Editing an antibody Fv against a bacterial Aha1-like protein

The starting design is an antibody Fv that sits across a largely helical face and a neighbouring strand of its target, a bacterial Activator of Hsp90 ATPase homologue 1/2-like C-terminal domain-containing protein.

Target sequence: MKISIEAHIEQEIEAVWWAWNDPDCIARWNAASSDWHTTGSRVDLVVGGRFCHHMAAKDGSAGFDFTGTFTRVEAPTRLSFVMDDGREVDVQFASEPGGTWVQETFDAETSHTPAQQQAGWQGILDNFKRYVEAAG

Starting design: VH: QVQLVQSGAEVKKPGSSVKVSCKASGPSFTNNYIHWVRQAPGQGLEWIGRIYPGDDETNYNQKFKGRATITADKSTSTAYMELSSLRSEDTAVYYCARGYIKRPSSLSYWGQGTLVTVSS VL: QIQLTQSPSSLSASVGDRVTITCSASSSFGVLYWYQQKPGKAPKAWIYYGSMLESGVPSRFSGSGSGTDYTLTISSLQPEDFATYYCQQSDGGLVTFGGGTKVEIK

The predicted pose of the binder on its target:
């Protein structure tokens, strides 16, 4: 089962692309809420390269690694990867009037409802939007 | 046009501390990391640590944990690096540096450097 | 954590020579950058993300590599290119510089 989320970001596509993939940027935006943060980010941005982002609740109650392997890297328009649990993610970026359209499509997992997953992933994308639009 | 202006050269005795300032001009002080890097005479670049002034989050090279303290003052757009328990091998030029807005890890803006001499 | 090994530590070359500098990381993670530094001056950002030239960097410079192994190449060395070159990697909020490669006039 695939879930899609999207956002319109009022920044040019190259700024969006690099903020998406820069580990220092990721460490700042990669959280759905103020109760979470990313405590480390690692990215090897090539096909076959690996990434790892340690995501944790700020109160120490939970944490996990978001890890995987890139399967498609087409700067600045397309990024695909497979997570270590086998779930696929596809990210598309398109220039449009006033900014950049971003669409993220991912395989659902079974531990949470589709609505919970969509809300979580959309929350992170919305935080990314706020970060990129505020930076610079 | 970001500019980083550092405090002047200092001569210190072993065992003392030094605090170097780095005043940033231009936009986005709170939204970009300020890094500290040193260079001993005739030697390479050595990263000390960084701060994100927006929330005061810091990261340190393990070599300097316990001796280095990096802080920021948002009201004056100034970062500081304090190094305690100085030794002669701490003699170096100390730089502050900041990433370019689109690439905060690429140290695109550098201060002029502050020479700290620790005489034994 | 990441260790960066640059090779060679120094080299002597003539104007017009092709120069290659290597940077090897102990881990395949991280984002790699190159800097140029001339004596008495702060470093200048030169190449980002392994291969992308900073604004104003001459096209005779190129960067390549991925994973653990990266190179900086000067296709035809010019008098203004005699400098020390450093690689840098950021990993998990920690930054490491390579030991540098000094490029000198032969």
């Amino acid at each position: 089962m695939k879930i899609s989320i999207e956002a319109h970001i009022e920044q040019e596509i190259e700024a969006v692309w690099w903020a998406w993939n820069d580990p220092d940027c990721i460490a700042r935006w990669n959280a759905a809420s103020s109760d979470w943060h990313t405590t480390g980010s690692r990215v090897d941005l090539v096909v076959g390269g690996r990434f790892c982002h340690h995501m944790a609740a700020k109160d120490g109650s939970a944490g996990f690694d978001f890890t995987g392997t890139f399967t498609r890297v087409e700067a600045p328009t397309r990024l695909s990867f497979v997570m270590d649990d086998g779930r696929e993610v596809d990210v598309q970026f398109a220039s449009e009037p006033g900014g950049t359209w971003v669409q993220e499509t991912f395989d659902a997992e079974t531990s949470h409802t589709p609505a919970q997953q969509q809300a979580g992933w959309q929350g992170i994308l919305d935080n990314f939007k706020r970060y990129v639009e505020a930076a610079g | 046009q970001v500019q980083l202006v550092q405090s002047g050269a200092e001569v210190k005795k072993p065992g003392s501390s030094v605090k170097v300032s780095c005043k940033a001009s231009g936009p986005s002080f709170t939204n970009n990391y300020i890094h500290w890097v040193r260079q001993a005479p005739g030697q390479g670049l050595e990263w000390i640590g960084r701060i994100y002034p927006g929330d005061d989050e810091t990261n340190y090279n393990q070599k300097f944990k316990g001796r280095a303290t990096i802080t920021a003052d948002k009201s004056t757009s100034t970062a500081y690096m304090e190094l305690s328990s100085l030794r002669s091998e701490d003699t170096a030029v100390y730089y502050c540096a900041r990433g370019y807005i689109k690439r905060p890890s690429s140290l695109s803006y550098w201060g002029q450097g502050t020479l700290v001499t620790v005489s034994s | 954590q990441i260790q960066l090994t640059q090779s060679p530590s120094s080299l002597s070359a003539s104007v017009g020579d092709r120069v290659t500098i290597t940077c090897s990381a102990s881990s395949s993670f991280g984002v790699l950058y190159w800097y140029q530094q001339k004596p008495g001056k702060a470093p200048k950002a030169w190449i980002y993300y392994g291969s992308m030239l900073e604004s104003g960097v001459p096209s005779r410079f190129s960067g390549s590599g991925s994973g653990t192994d990266y190179t900086l190449t000067i296709s035809s060395l010019q008098p203004e290119d005699f400098a020390t070159y450093y690689c840098q990697q950021s990993d998990g909020g920690l930054v490491t510089f390579g030991g540098g490669t000094k490029v000198e006039i032969k």

All structures and effects here are computed rather than measured, with each outcome resting on how a model rates the predicted interface. Binder residues carry a VH or VL label and are numbered sequentially along each chain; residues without a chain label belong to the target.

At the start, VH Y33 and VH Y52 lie against target R28, which forms salt bridges with VH D55 and VH E57. VH R50 pairs with target D24, and VH S105 hydrogen-bonds to D22 and D24. VL Y49 contacts target W18 and D22, while VL F29 and VL D91 meet R42.

Step 1. Q: What does VL V95->Y, in CDR-L3, do to the starting design?
A: The modelled interaction gets stronger. Valine has no stable contact, whereas tyrosine hydrogen-bonds to target D24, so the longer aromatic side chain probably helps through its reach. Elsewhere, VH R103 gains a salt bridge with E14 and VH I101 leaves G136. This variant becomes the current lead.

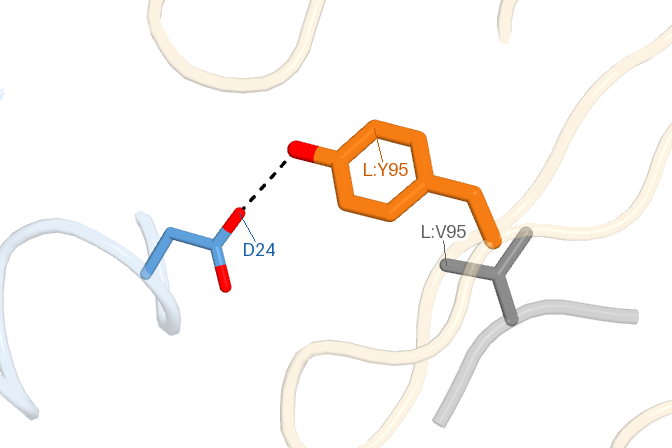
VL V95->Y beside target D24, with the old side chain gray, the new one orange and target residues blue. Dashes in these pictures mark polar contacts in a single prediction; the text follows the consensus of the predictions, so the two can differ.

Step 2. Q: How does the CDR-H1 pair VH S28->M + VH N31->V fare?
A: It brings a large predicted loss and is dropped. Both new side chains touch the target's C-terminal end, but the serine's hydrogen bonds to the A134 and A135 backbone vanish, as does one from VH N32. The VH R103 salt bridge also goes. Exposed backbone may suit polar partners better than hydrophobic ones.

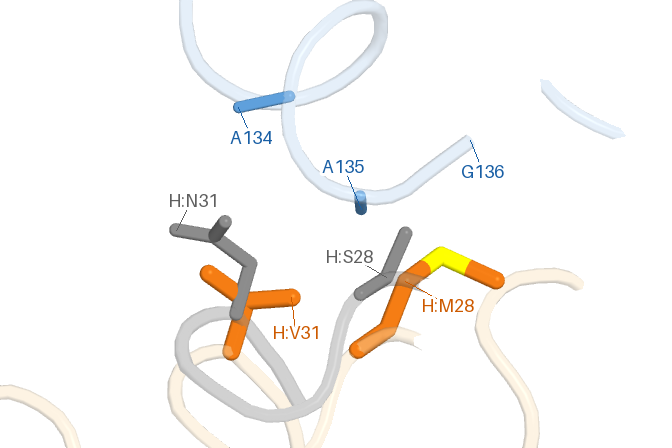
VH S28->M + VH N31->V near target A134, A135 and G136.

Step 3. Q: What follows from VH Y33->P + VH I101->L, in CDR-H1 and CDR-H3?
A: The variant underperforms in silico, so the current lead stays. Leucine adds target Q11 and G136 to isoleucine's contacts with A15 and A135. Proline, however, gives up the tyrosine's packing against R28, and VH R50 loses its salt bridge with D24. These losses plausibly outweigh the added packing.

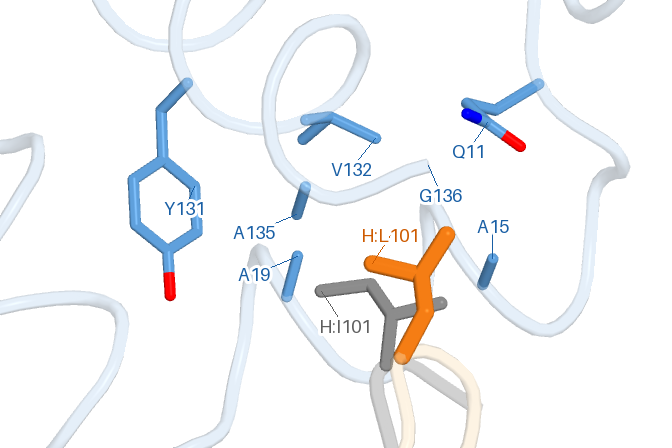
VH I101->L among target residues including Q11, A15, A135 and G136.

Step 4. Q: How does VH Y52->L + VL F29->K, in CDR-H2 and CDR-L1, compare with the current lead?
A: It is predicted to be severely damaging and is discarded. The edits remove aromatic rings that rest on target R28 and R42, respectively. The variant cannot be placed reliably on the target, so there are no new contacts to explain the result.

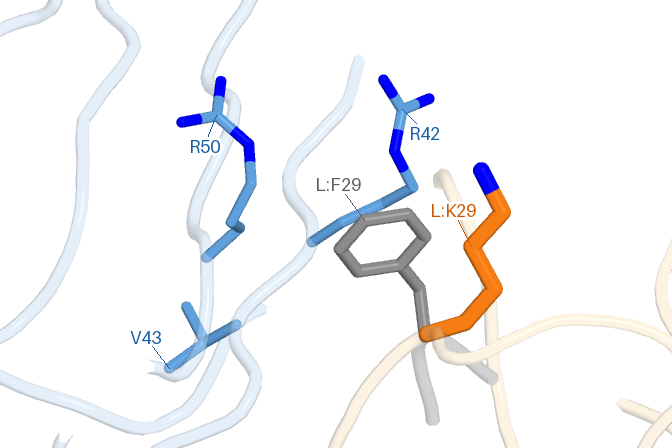
VL F29->K with target R42, V43 and R50.

Step 5. Q: What is the effect of VL M52->Y + VL S90->N, in CDR-L2 and CDR-L3?
A: The pair is predicted to be beneficial, and both edits carry forward. Tyrosine packs against target W18, where methionine makes no lasting contact. Asparagine hydrogen-bonds to D24, which the shorter serine only grazes. The pose also shifts, bringing VH R103 onto W18 and loosening CDR-H1 contacts with A134 and A135. Either edit could be responsible.

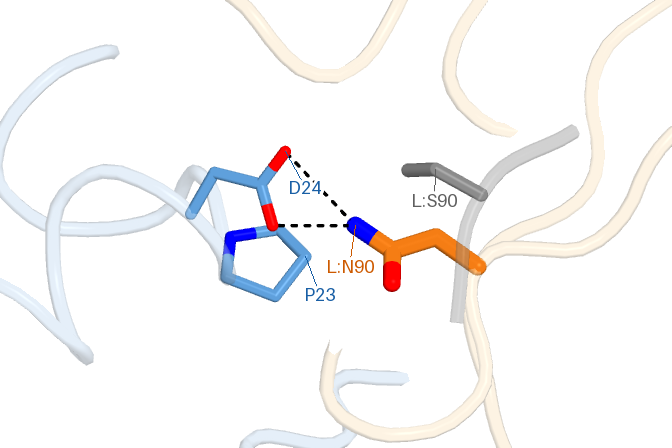
VL S90->N beside target P23 and D24.

Step 6. Q: What happens with VH P104->I + VL N90->S, one edit in each CDR3?
A: The modelled interaction gets weaker, and neither edit is kept. Isoleucine touches target D22 and C25 as proline does, but returning to serine removes the hydrogen bond to D24. That is a plausible cause, although VH Y33 also leaves R28 and VL V31 loses its backbone hydrogen bond with V43.

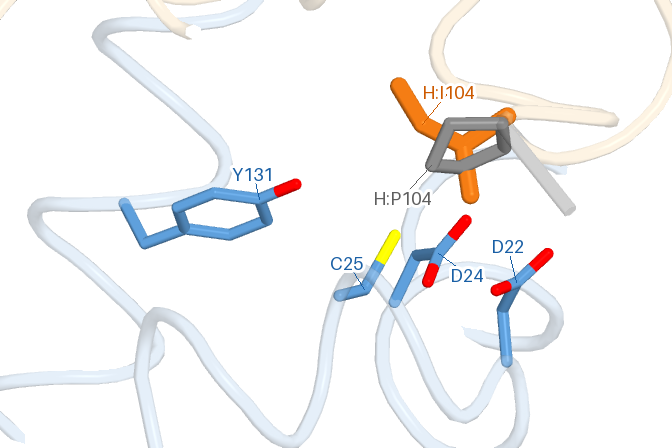
VH P104->I with target D22, D24, C25 and Y131.

Step 7. Q: How does the design respond to VL D91->Y + VL Y95->R, both in CDR-L3?
A: It underperforms badly in silico, leaving the current lead in place. VL position 91 trades its salt bridge with target R42 for a hydrogen bond and packing, while VL position 95 trades its hydrogen bond with D24 for a salt bridge. The backbone bond to V43 is lost too. One ion pair apparently cannot simply stand in for another.

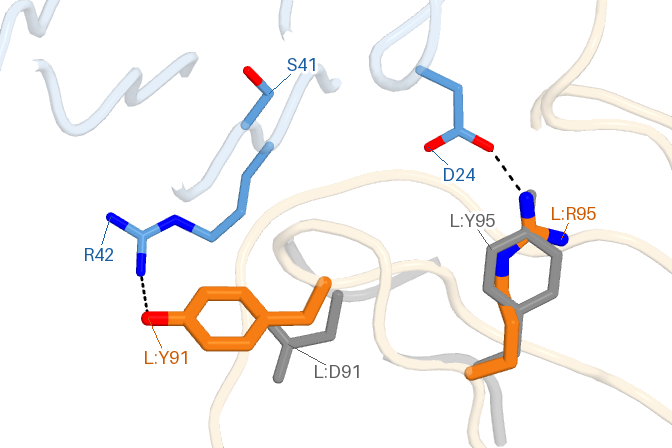
VL D91->Y + VL Y95->R near target D24, S41 and R42.

Step 8. Q: What comes of VL Y48->R + VL N90->R, in the framework and CDR-L3?
A: The result is a large predicted loss, and the pair is set aside. VL R48 still rests on target W18, and VL R90 replaces a hydrogen bond to D24 with salt bridges to D22 and D24. Yet VH S105 loses its bond to D24, VH R103 leaves W18 and VH Y33 leaves R28. The long arginines may disturb their neighbours despite the favorable charge pairing.

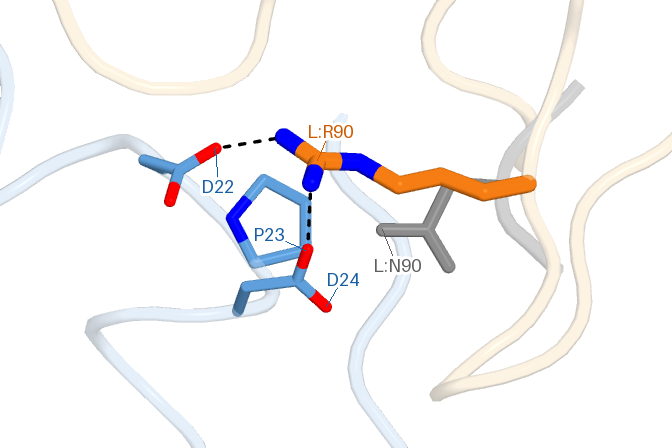
VL N90->R beside target D22, P23 and D24.

Step 9. Q: Where does VL D91->Q + VL Y95->N, placing two amides in CDR-L3, leave the design?
A: The pair is predicted to be deleterious and is not retained. Glutamine touches target R42 but lacks aspartate's charge for a salt bridge. Asparagine, shorter than tyrosine, loses the hydrogen bond to D24. Lost charge and lost reach may both contribute.

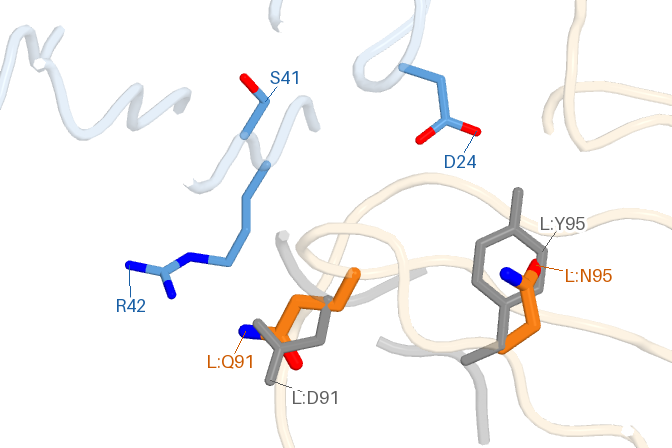
VL D91->Q + VL Y95->N with target D24, S41 and R42.

Step 10. Q: What does VH S105->G + VL Y95->W, across the two CDR3 loops, do?
A: It is predicted to be neutral, and the current lead stands. Serine's hydrogen bonds to target D22 and D24 and tyrosine's to D24 give way to glancing contacts. Renewed CDR-H1 contacts with A134 and A135 may compensate, or a large aromatic at VL position 95 may matter more than its hydrogen bond.

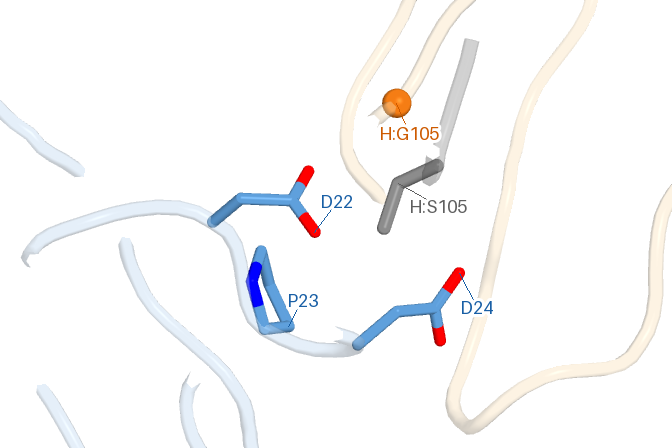
VH S105->G near target D22, P23 and D24.

Step 11. Q: How does VL Y49->N + VL N90->Y, in CDR-L2 and CDR-L3, perform?
A: The modelled interaction gets much weaker, so both edits are dropped. VL N49 keeps contact with target W18 but loses the tyrosine's packing and hydrogen bond at D22. VL Y90 bonds to D22 and presses against P23 and D24, giving up asparagine's bond to D24. A ring may be useful at the first site and too bulky at the second.

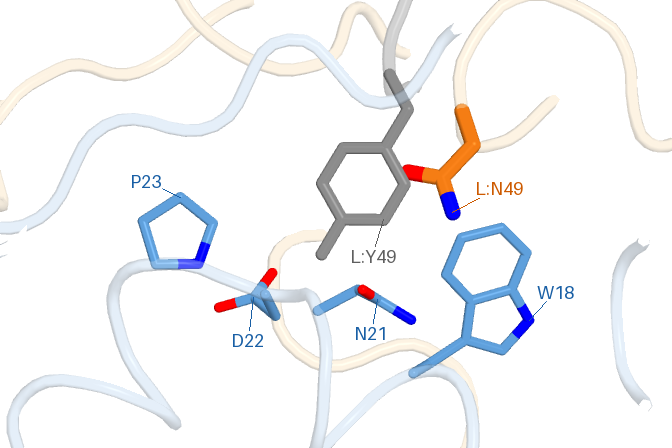
VL Y49->N with target W18, N21, D22 and P23.

Step 12. Q: What is the outcome of VL V31->T + VL G50->A, in CDR-L1 and CDR-L2?
A: This variant outperforms the current lead in silico and replaces it. Threonine keeps valine's backbone hydrogen bond with target V43 but not its packing against P23 and V43. Neither glycine nor alanine at VL position 50 touches the target consistently. The contacts do not explain the improvement.

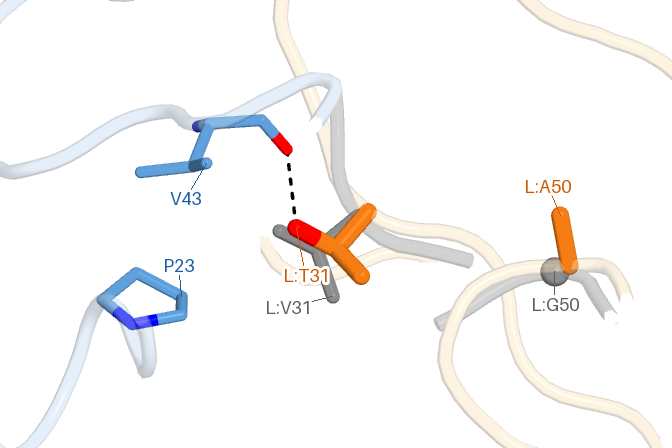
VL V31->T + VL G50->A with target P23 and V43.

Step 13. Q: What results from VH K102->F + VL F29->R, in CDR-H3 and CDR-L1?
A: There is a predicted gain, and both edits join the current lead. Where lysine touches only target A15, phenylalanine packs against Q11, A15, A19, V132 and A135 and forms a backbone hydrogen bond with A19. VL R29 stays against R42, bringing like charges together, and loses the old ring's contacts with target R50 and C52. Filling the mostly nonpolar patch between helices seems the likelier benefit, though neither edit is tested alone.

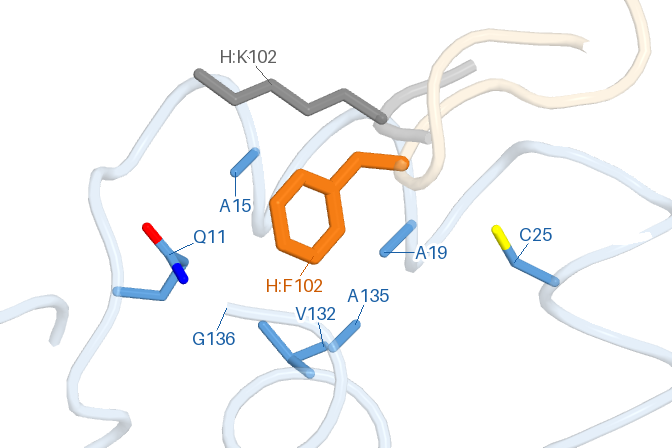
VH K102->F among target residues including Q11, A15, A19, V132 and A135.

Step 14. Q: How does VH S105->N + VL G92->H, in the two CDR3 loops, turn out?
A: It is predicted to be strongly deleterious and is discarded. Asparagine bonds to target D24 in place of serine's bonds to D22. Histidine lies against G40 and R42, which glycine only brushes. The backbone bonds from VH F102 to A19 and VL T31 to V43 both disappear, suggesting that the added bulk unsettles the fit.

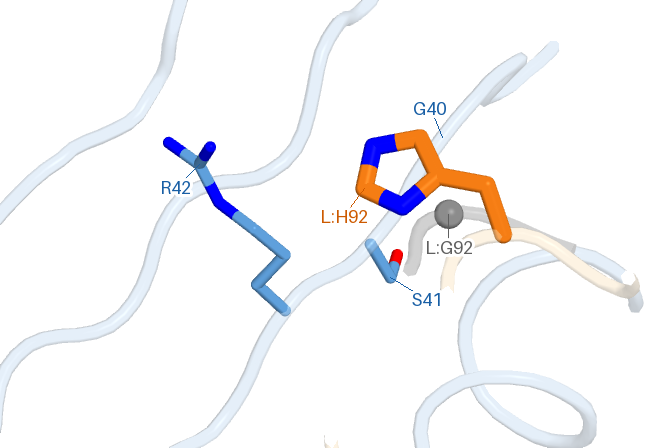
VL G92->H beside target G40, S41 and R42.

Step 15. Q: What about VH R103->F + VL N90->E, also in the CDR3 loops?
A: The variant underperforms by a wide margin in silico and is not kept. Phenylalanine rests on target W18 as arginine does. Glutamate touches P23 but replaces the hydrogen bond to D24 with a nearby negative charge, and the pose shifts. Repulsion is a likely contributor, although removing the arginine may matter too.

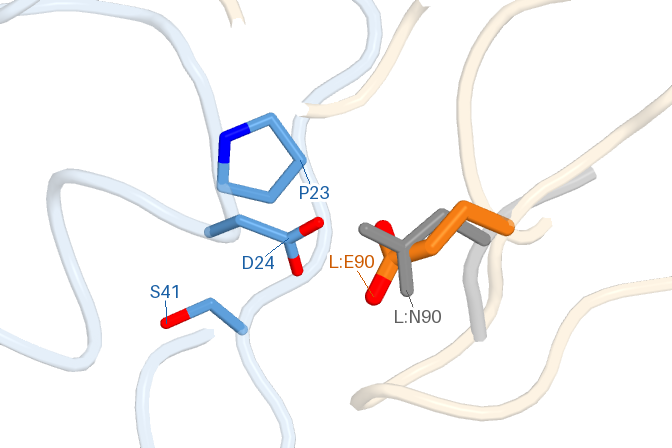
VL N90->E near target P23, D24 and S41.

Step 16. Q: What does VH R50->T + VH Y52->T, within CDR-H2, bring?
A: The predicted loss is large, and the current lead is unchanged. Arginine supplies a salt bridge to target D24 and tyrosine a ring against R28, and short, neutral threonine can offer neither. This explanation rests on the old contacts, since no dependable pose emerges for the variant.

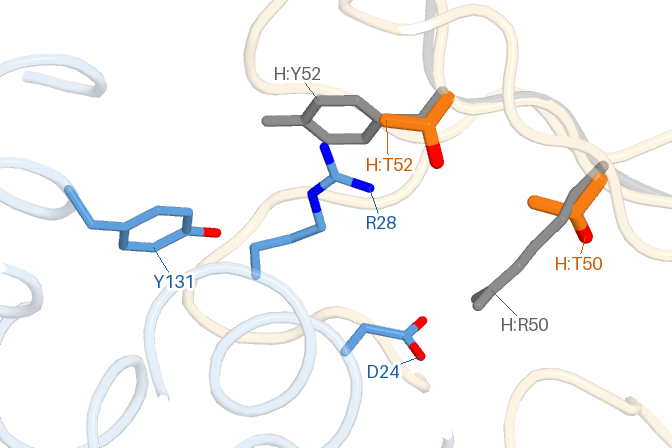
VH R50->T + VH Y52->T laid onto the earlier design's pose, with target D24, R28 and Y131.

Step 17. Q: How does VH Y52->F + VL G92->A, in CDR-H2 and CDR-L3, compare?
A: It is predicted to be tolerated, about level with the current lead, and is not carried forward. Phenylalanine preserves the packing against target R28, suggesting that the ring matters more than the hydroxyl. Alanine turns glycine's faint contact with G40 into packing while adding little bulk.

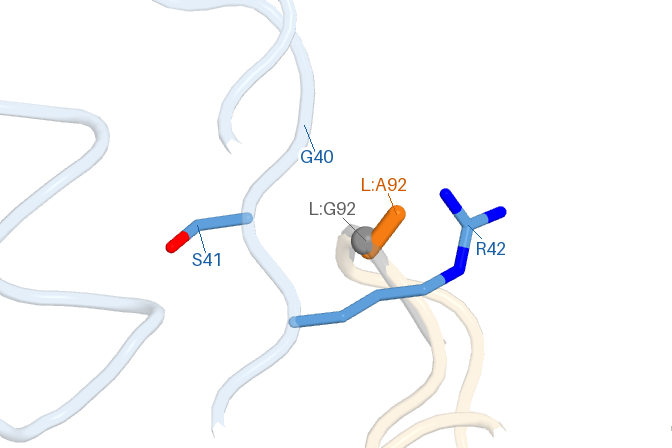
VL G92->A with target G40, S41 and R42.

The best design overall comes from step 13 and far outperforms the start in silico. It carries VH K102->F + VL F29->R + VL V31->T + VL G50->A + VL M52->Y + VL S90->N + VL V95->Y.

Final design: VH: QVQLVQSGAEVKKPGSSVKVSCKASGPSFTNNYIHWVRQAPGQGLEWIGRIYPGDDETNYNQKFKGRATITADKSTSTAYMELSSLRSEDTAVYYCARGYIFRPSSLSYWGQGTLVTVSS VL: QIQLTQSPSSLSASVGDRVTITCSASSSRGTLYWYQQKPGKAPKAWIYYASYLESGVPSRFSGSGSGTDYTLTISSLQPEDFATYYCQQNDGGLYTFGGGTKVEIK

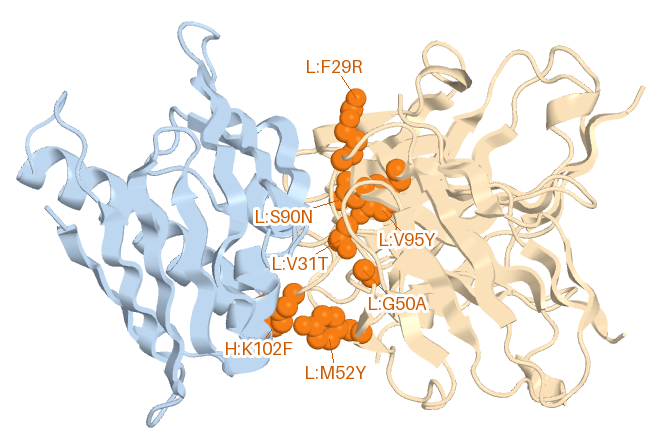
The whole final complex, with the target pale blue, the binder pale orange and side chains that differ from the start as orange spheres.

What does this target want from a binder? Most edits come in pairs, so preferences at single positions are inferences. Around acidic D22 and D24, the predictions favor neutral hydrogen-bond donors at VL Y49 and VL N90, a large aromatic at VL position 95, and the salt bridge from VH R50. For target R28 they favor rings at VH positions 33 and 52, alongside the unedited VH D55 and VH E57, and for R42 an acid at VL position 91. They also favor aromatic packing on the helices, with VL Y48, VL Y49 and VL Y52 around W18, and VH F102 among A15, A19, V132 and A135.

The predictions argue against charged or bulky side chains at VL position 90, anything much larger than alanine at VL position 92, and hydrophobic replacements for VH S28 and VH N31. They also disfavor removing the rings and counter-charges that meet R28, D24 and R42 at VH positions 33, 50 and 52 and VL position 91, even when new contacts appear in exchange.